Engineer: The target is a peptidoglycan binding-like domain-containing protein from Streptomyces: MIVAGGLPATEQLIVGHTRRSDLVGLWQSVLWADGYSTRSGITCTYDEATADATRVWQSNHHLSADGIVGSVTWGAAAQRIAFSGQWIVYQGERFGLPLRLDGDDVYEVWDTGRFRRLRTDAVTLTRCR

The starting antibody Fv, numbered sequentially along its heavy (HC) and light (LC) chains, is: VH: QVQLQQSGPRLVRPSQTLSLTCAISGDSISNLMAAWSWIRQSPSRGLEWLGRTSFLIGWRNDYAVSVKSRITVNPDTSRNQFTLQLNSVTPEDTALYYCARGRIGDYWWYGLYFDYWGQGTLVTVSS VL: QSALTQPASVSGSPGQSITISCTGTSSDVGDLDDVNWYQQHPDKAPKVLLYEASKRPSGVSSRFSGSKSGNTASLTISGLQAEDQADYHCSSPVSSKHWVFGGGTKLTVL

Predicted structure:
Amino acid sequence: MIVAGGLPATEQLIVGHTRRSDLVGLWQSVLWADGYSTRSGITCTYDEATADATRVWQSNHHLSADGIVGSVTWGAAAQRIAFSGQWIVYQGERFGLPLRLDGDDVYEVWDTGRFRRLRTDAVTLTRCR
Amino acid sequence: QVQLQQSGPRLVRPSQTLSLTCAISGDSISNLMAAWSWIRQSPSRGLEWLGRTSFLIGWRNDYAVSVKSRITVNPDTSRNQFTLQLNSVTPEDTALYYCARGRIGDYWWYGLYFDYWGQGTLVTVSS
Amino acid sequence: QSALTQPASVSGSPGQSITISCTGTSSDVGDLDDVNWYQQHPDKAPKVLLYEASKRPSGVSSRFSGSKSGNTASLTISGLQAEDQADYHCSSPVSSKHWVFGGGTKLTVL
Repeated sequence: MIVAGGLPATEQLIVGHTRRSDLVGLWQSVLWADGYSTRSGITCTYDEATADATRVWQSNHHLSADGIVGSVTWGAAAQRIAFSGQWIVYQGERFGLPLRLDGDDVYEVWDTGRFRRLRTDAVTLTRCR
Repeated sequence: QVQLQQSGPRLVRPSQTLSLTCAISGDSISNLMAAWSWIRQSPSRGLEWLGRTSFLIGWRNDYAVSVKSRITVNPDTSRNQFTLQLNSVTPEDTALYYCARGRIGDYWWYGLYFDYWGQGTLVTVSS
Repeated sequence: QSALTQPASVSGSPGQSITISCTGTSSDVGDLDDVNWYQQHPDKAPKVLLYEASKRPSGVSSRFSGSKSGNTASLTISGLQAEDQADYHCSSPVSSKHWVFGGGTKLTVL
């Protein structure tokens, strides 16, 4: 589960190492919201296409363009978060990404007509199944 | 059932402000999962999105670049309606104007498709 | 020019299947993942048929289906009926601040 305090920073996302998860889907959604990938790129699999888009994203945000999503990359993305009560929006350059905190301060994303809790250890997002 | 009912004058003179109102029933204008848009249609340009208002992190308005300097879309929560104001109109603004509810798609962001439309208001801009 | 291009007209006979294309002419519409399709009868507001390229809202006939390949999205109407005679519009978001529509396709049922 991904808990409050900003975007998650506890695990690195690395091509060939990272298992499929909703956390990978969240990063791919950030890439989509910023216009670095299409919606079809949200697969919950950290593949070479995701790493390529991540390197461009990192370069444009003045980070080392290594295609690895660690605490520095998550921290840069967290600067685009806006809060309003229980509502949280990643303010992407092309699209907004609405998020919500539940009663346990766990991040949720809008998925097929409802908010769904994000997992770091599993794939539950409808888009990724 | 959601219904959008439009009202406003059908004839506007050049250089004046076009004003239309869209009243919402069966939903709230403050619905966090919706955005409320104005779209117009003309023979020469087809369908054209003009702008919207939405309530996700407070009230936010977004406008098409082509009209951004002249357009205002305002919510009215007490009457559950929203308005279009388009300033300094010319005959090229003659069109059939629709209000529409934009729905958040399956995966993110409001306004990805328009599931309910008003009945349309033909506005003629002429001397 | 619109970032989405449609044929001006198509025709078909009752019972046949027809396909209306919507071609992206700009990287702004991406892979057409978010293409919507609208049906518009004369003097009526548009009605959404499909969203996210191929998904049908509740109440829309399964005779309407959508697909995409490369930079082209397609609306297919199977079992063509007289009431399908209408204008058909494709649309796509470019961003949260901009939506584009194709020029529209007039379908004539012969």

Analyst: All structures and outcomes here are computed predictions, with no experimental check.

Engineer: How's binding affected by HC G105->M, in CDR-H3?

Analyst: It isn't, really, in the prediction, so the starting design remains the current lead. The glycine backbone hydrogen-bonds to target W110, whereas methionine finds no lasting contact. HC Y107 also leaves target T126, while LC E52 gains a salt bridge with target R39, which may offset the losses.

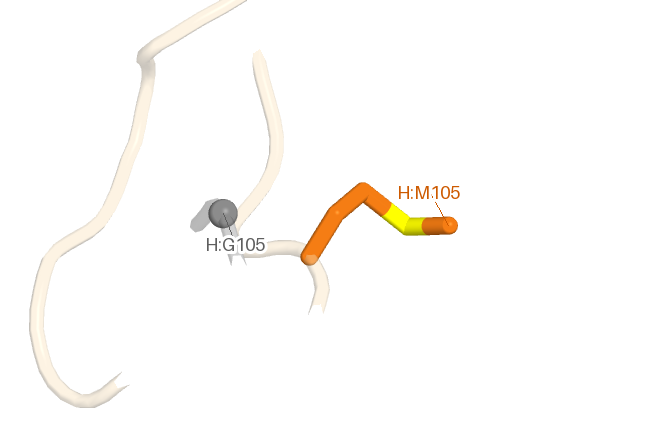
HC G105->M is shown with the old residue gray and the new orange; target residues, otherwise blue, are too distant to appear. Only one of the repeated predictions is pictured each time, with dashes for its possible hydrogen bonds; the text goes by what most predictions agree on, which may be fewer bonds.

Engineer: Can HC L32->R in CDR-H1, with LC K97->R in CDR-L3, be regarded as beneficial for engaging the target?

Analyst: Yes, the pair is predicted to help, and both carry forward. HC R32 rests against target W87 as leucine did, plausibly because arginine's long chain and flat tip also suit an aromatic ring. Neither residue at LC 97 touches the target consistently. HC I57 gains contact with target F83, but neither substitution can be credited alone.

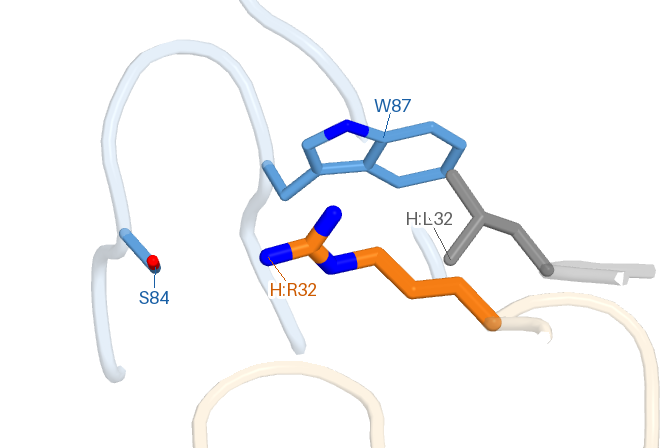
HC L32->R is shown beside target S84 and W87.

Engineer: After HC D106->T, in CDR-H3, does the antibody bind more or less avidly?

Analyst: More avidly, the prediction suggests, making this candidate the current lead. Both residues form a backbone-to-backbone hydrogen bond with target T112. HC M33 loses contact with target W87, and HC W108 with target L97, so the contacts don't explain the gain.

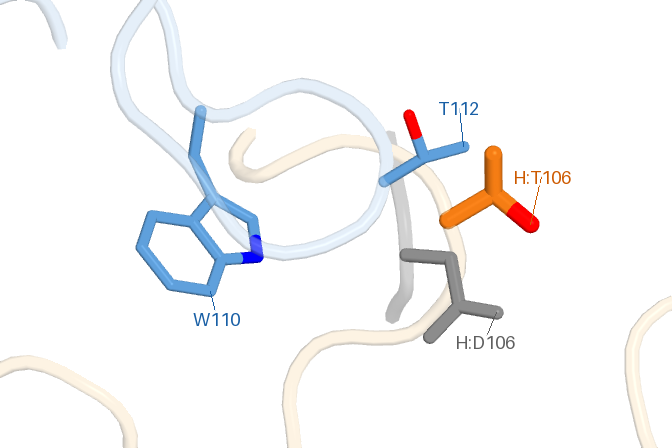
HC D106->T is shown with target W110 and T112.

Engineer: How's binding affected by LC D28->L, in CDR-L1?

Analyst: Negatively, as modelled, so aspartate stays. The backbone hydrogen bond to target R94 survives, but LC D33 loses its hydrogen bond to target R39, and LC S96 its bond to the target G96 backbone. An acidic side chain may suit this arginine-bearing surface better than a greasy one.

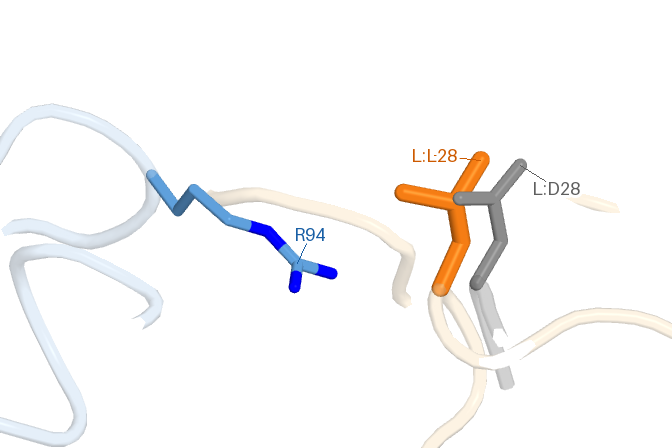
LC D28->L is shown next to target R94.

Engineer: Can HC T106->D with HC W108->A, both in CDR-H3, be considered beneficial?

Analyst: Yes, predicted binding improves, and this becomes the current lead. The antibody shifts on the target. HC W108 lay against target W87, P98, W110 and F115; alanine instead meets target W32 and F95. The restored HC D106 keeps the backbone bond with target T112, packs against it, and adds a backbone bond with target G113.

HC R32 and the HC L56 backbone gain hydrogen bonds to target S84, while HC I57 leaves target F83, W87 and I88. Removing the bulky ring may permit a better fit, though the two substitutions aren't separated here.

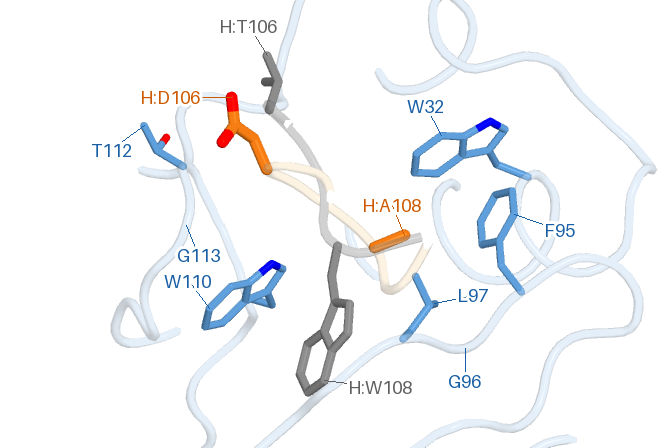
HC T106->D and W108->A are shown near target W32, F95, T112 and G113, with the old binder laid onto the new pose.

Engineer: After HC M33->F in CDR-H1 and HC D106->Y, is binding more or less avid?

Analyst: Much less avid, by prediction, and neither is kept. Methionine sat against target W87 and W110, and aspartate along the target's T112–G113 loop. This candidate can't be placed reliably, so its contacts are unknown. Either new ring might be too bulky.

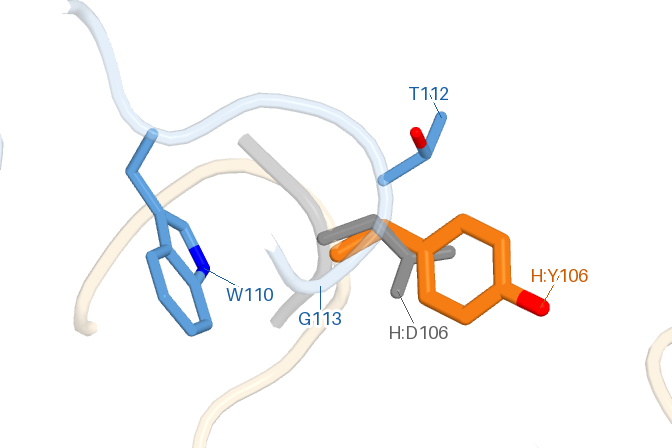
HC D106->Y is shown with target W110, T112 and G113.

Engineer: How's binding affected by HC L56->H in CDR-H2 plus HC W109->H in CDR-H3?

Analyst: Very negatively in the prediction, so the current lead stands. Leucine covered target W87 and V89 and bonded through its backbone to target S84; histidine only grazes that serine. HC H109 retains the backbone bond with target G96 and adds packing there and on target P98. That suggests the lost hydrophobic contact at HC 56 matters, though it isn't isolated, and CDR-H3 hydrogen bonds to target G113 and R127 also disappear.

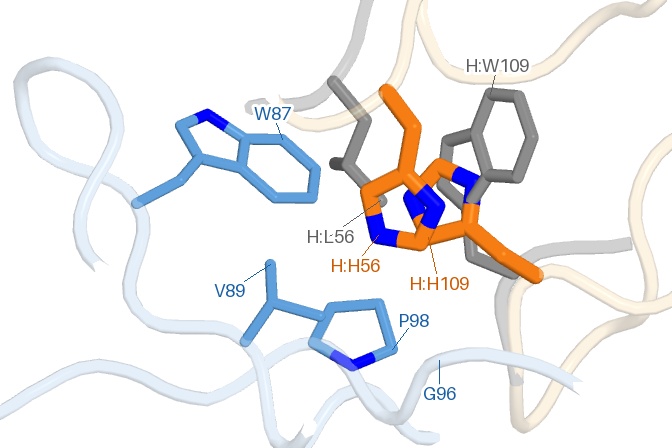
HC L56->H and W109->H are shown with target W87, V89, G96 and P98.

Engineer: Can HC G105->M with HC D106->N be regarded as helpful?

Analyst: No, the pair is predicted to be highly detrimental and is dropped. The old backbones bonded to target W110, T112 and G113; the candidate has no dependable bound arrangement to compare. Methionine was neutral earlier, but before the pose shifted, so asparagine can't take sole blame.

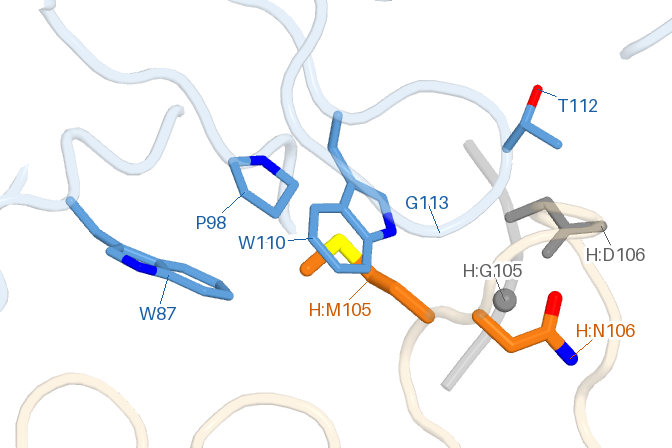
HC G105->M and D106->N are laid onto the earlier pose, near target W110, T112 and G113.

Engineer: After HC M33->G and, in CDR-H3, HC Y107->F, does it bind more or less avidly?

Analyst: Far less avidly, as computed, so both are discarded. No trustworthy pose emerges. In the current lead, HC Y107 touches target W32, R39, D111, T126 and R127, hydrogen-bonding to T126 and, through its backbone, to R127. Phenylalanine lacks the hydroxyl, and glycine removes the side chain that met target W87 and W110. Either loss could matter.

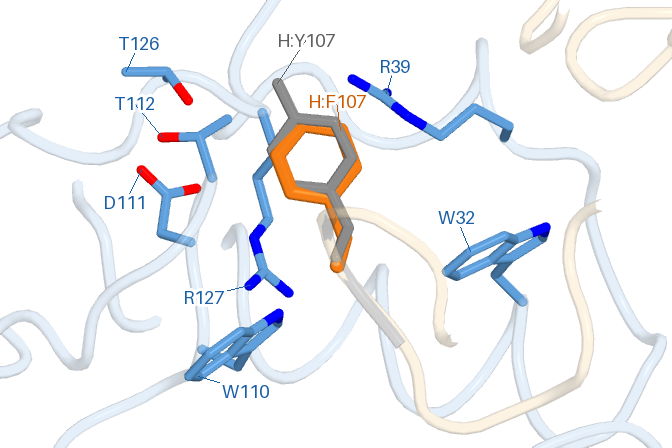
HC Y107->F is shown among target W32, R39, D111, T126 and R127.

Engineer: How's binding affected by HC L56->I alone?

Analyst: Predicted binding falls sharply, so leucine stays. Isoleucine only brushes target W87 and V89 and lacks the backbone bond to target S84. HC I104 gains contact with target W110, but HC R32, I57 and D106 lose contacts. Hydrophobicity seems insufficient: branching nearer the backbone probably spoils the fit.

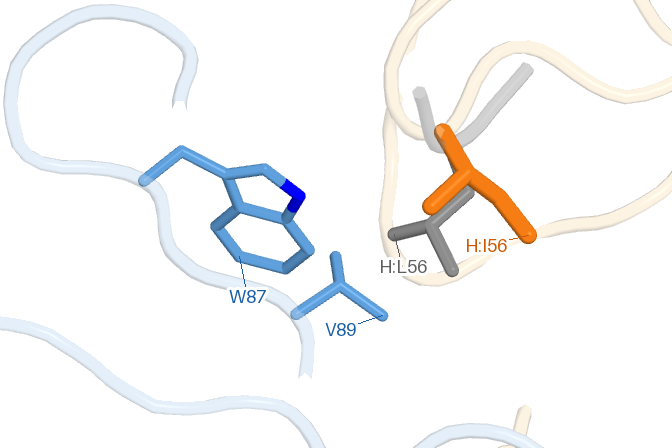
HC L56->I is shown beside target W87 and V89.

Engineer: Is HC I57->Y, in CDR-H2, beneficial for engagement?

Analyst: No, it is modelled as strongly detrimental and isn't retained. Isoleucine contacts target A82, V89 and Q91; tyrosine trades A82 for S84. HC L56 loses target W87 and V89, which HC W109 now touches. The larger ring may dislodge its neighbour from these strands.

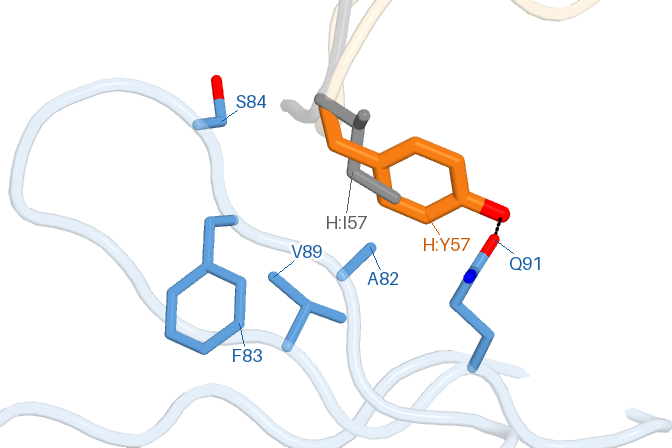
HC I57->Y is shown with target A82, S84, V89 and Q91.

Engineer: After HC I57->N and LC E52->V, in CDR-L2, is binding more or less avid?

Analyst: It is expected to be much less avid, leaving the current lead unchanged. The candidate's placement is uncertain. Polar asparagine may poorly replace isoleucine against target A82 and V89. LC E52 had no persistent target contact, but its replacement could still contribute.

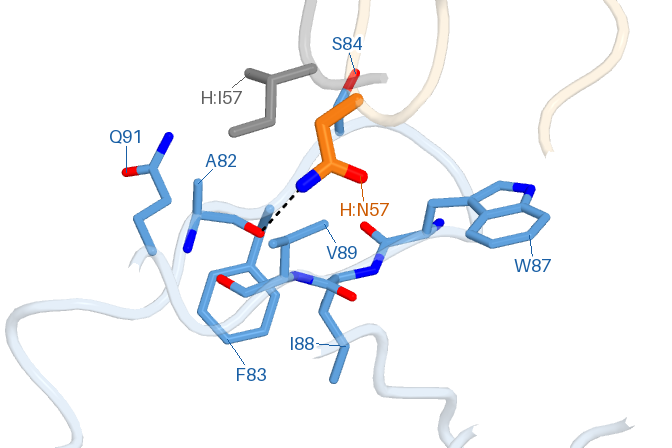
HC I57->N is shown near target A82, V89 and Q91.

Engineer: How's binding affected by HC L56->F with HC D106->E?

Analyst: Very negatively, the prediction says, and neither carries forward. Phenylalanine keeps leucine's contacts with target S84, W87 and V89, and glutamate keeps aspartate's with target T112 and G113. HC R32 loses its bond to the target S84 backbone, but the contacts hardly explain so large a drop.

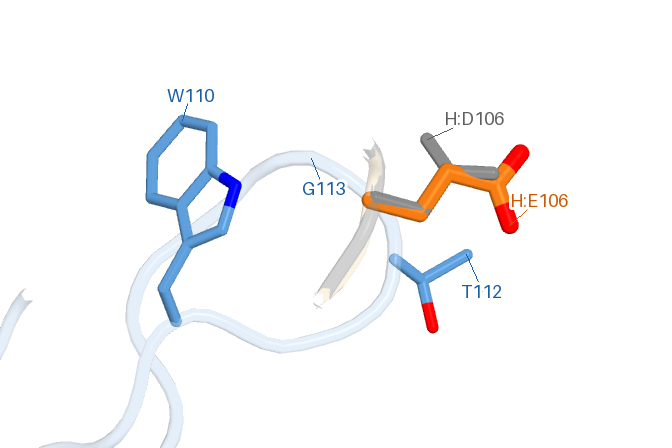
HC D106->E is shown with target W110, T112 and G113.

Engineer: Can HC D106->E by itself be regarded as beneficial?

Analyst: No, predicted binding is far worse, so aspartate stays. The backbone still bonds with target T112 but exchanges target G113 for W110. HC R32 and LC S96 lose their bonds to the backbones of target S84 and R94, respectively. Since charge is unchanged, the extra length probably disturbs the loop's seating.

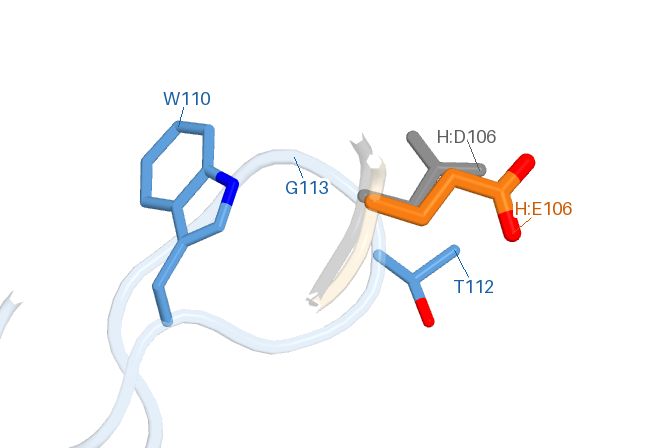
HC D106->E is shown beside target W110, T112 and G113.

Engineer: Which candidate ranks best overall?

Analyst: The one carrying HC L32->R, HC W108->A and LC K97->R, with HC D106 as in the start. It is predicted to bind far better than the starting design, with a confidently modelled interface: VH: QVQLQQSGPRLVRPSQTLSLTCAISGDSISNRMAAWSWIRQSPSRGLEWLGRTSFLIGWRNDYAVSVKSRITVNPDTSRNQFTLQLNSVTPEDTALYYCARGRIGDYAWYGLYFDYWGQGTLVTVSS VL: QSALTQPASVSGSPGQSITISCTGTSSDVGDLDDVNWYQQHPDKAPKVLLYEASKRPSGVSSRFSGSKSGNTASLTISGLQAEDQADYHCSSPVSSRHWVFGGGTKLTVL

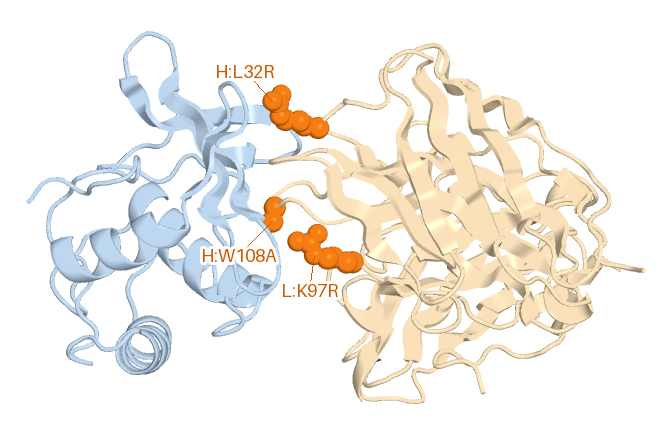
The final complex is shown with the target pale blue, the binder pale orange and side chains differing from the start as orange spheres.

Engineer: What does this target want from a binder?

Analyst: Along the target strands bearing S84, W87 and V89, the predictions favor leucine at HC 56 and isoleucine at HC 57 for closely fitted hydrophobic packing. Beside them, HC R32 combines packing with hydrogen bonds, and HC M33 spans target W87 and W110.

In CDR-H3, they favor backbone hydrogen bonds from HC G105, D106 and W109, tyrosine at HC 107, and a small HC A108 joining HC Y110 against target W32 and F95. HC 106 seems to need a short side chain: threonine does better in the earlier pose, while the best candidate has aspartate. On the light chain, they favor keeping LC D28, and LC S96 bonds to the target R94 backbone.

The predictions argue against HC L56->I, I57->Y and D106->E, and LC D28->L, individually; the other unfavorable substitutions are judged only in pairs. Even swaps that preserve charge or hydrophobicity can cost much predicted binding when they change the shape.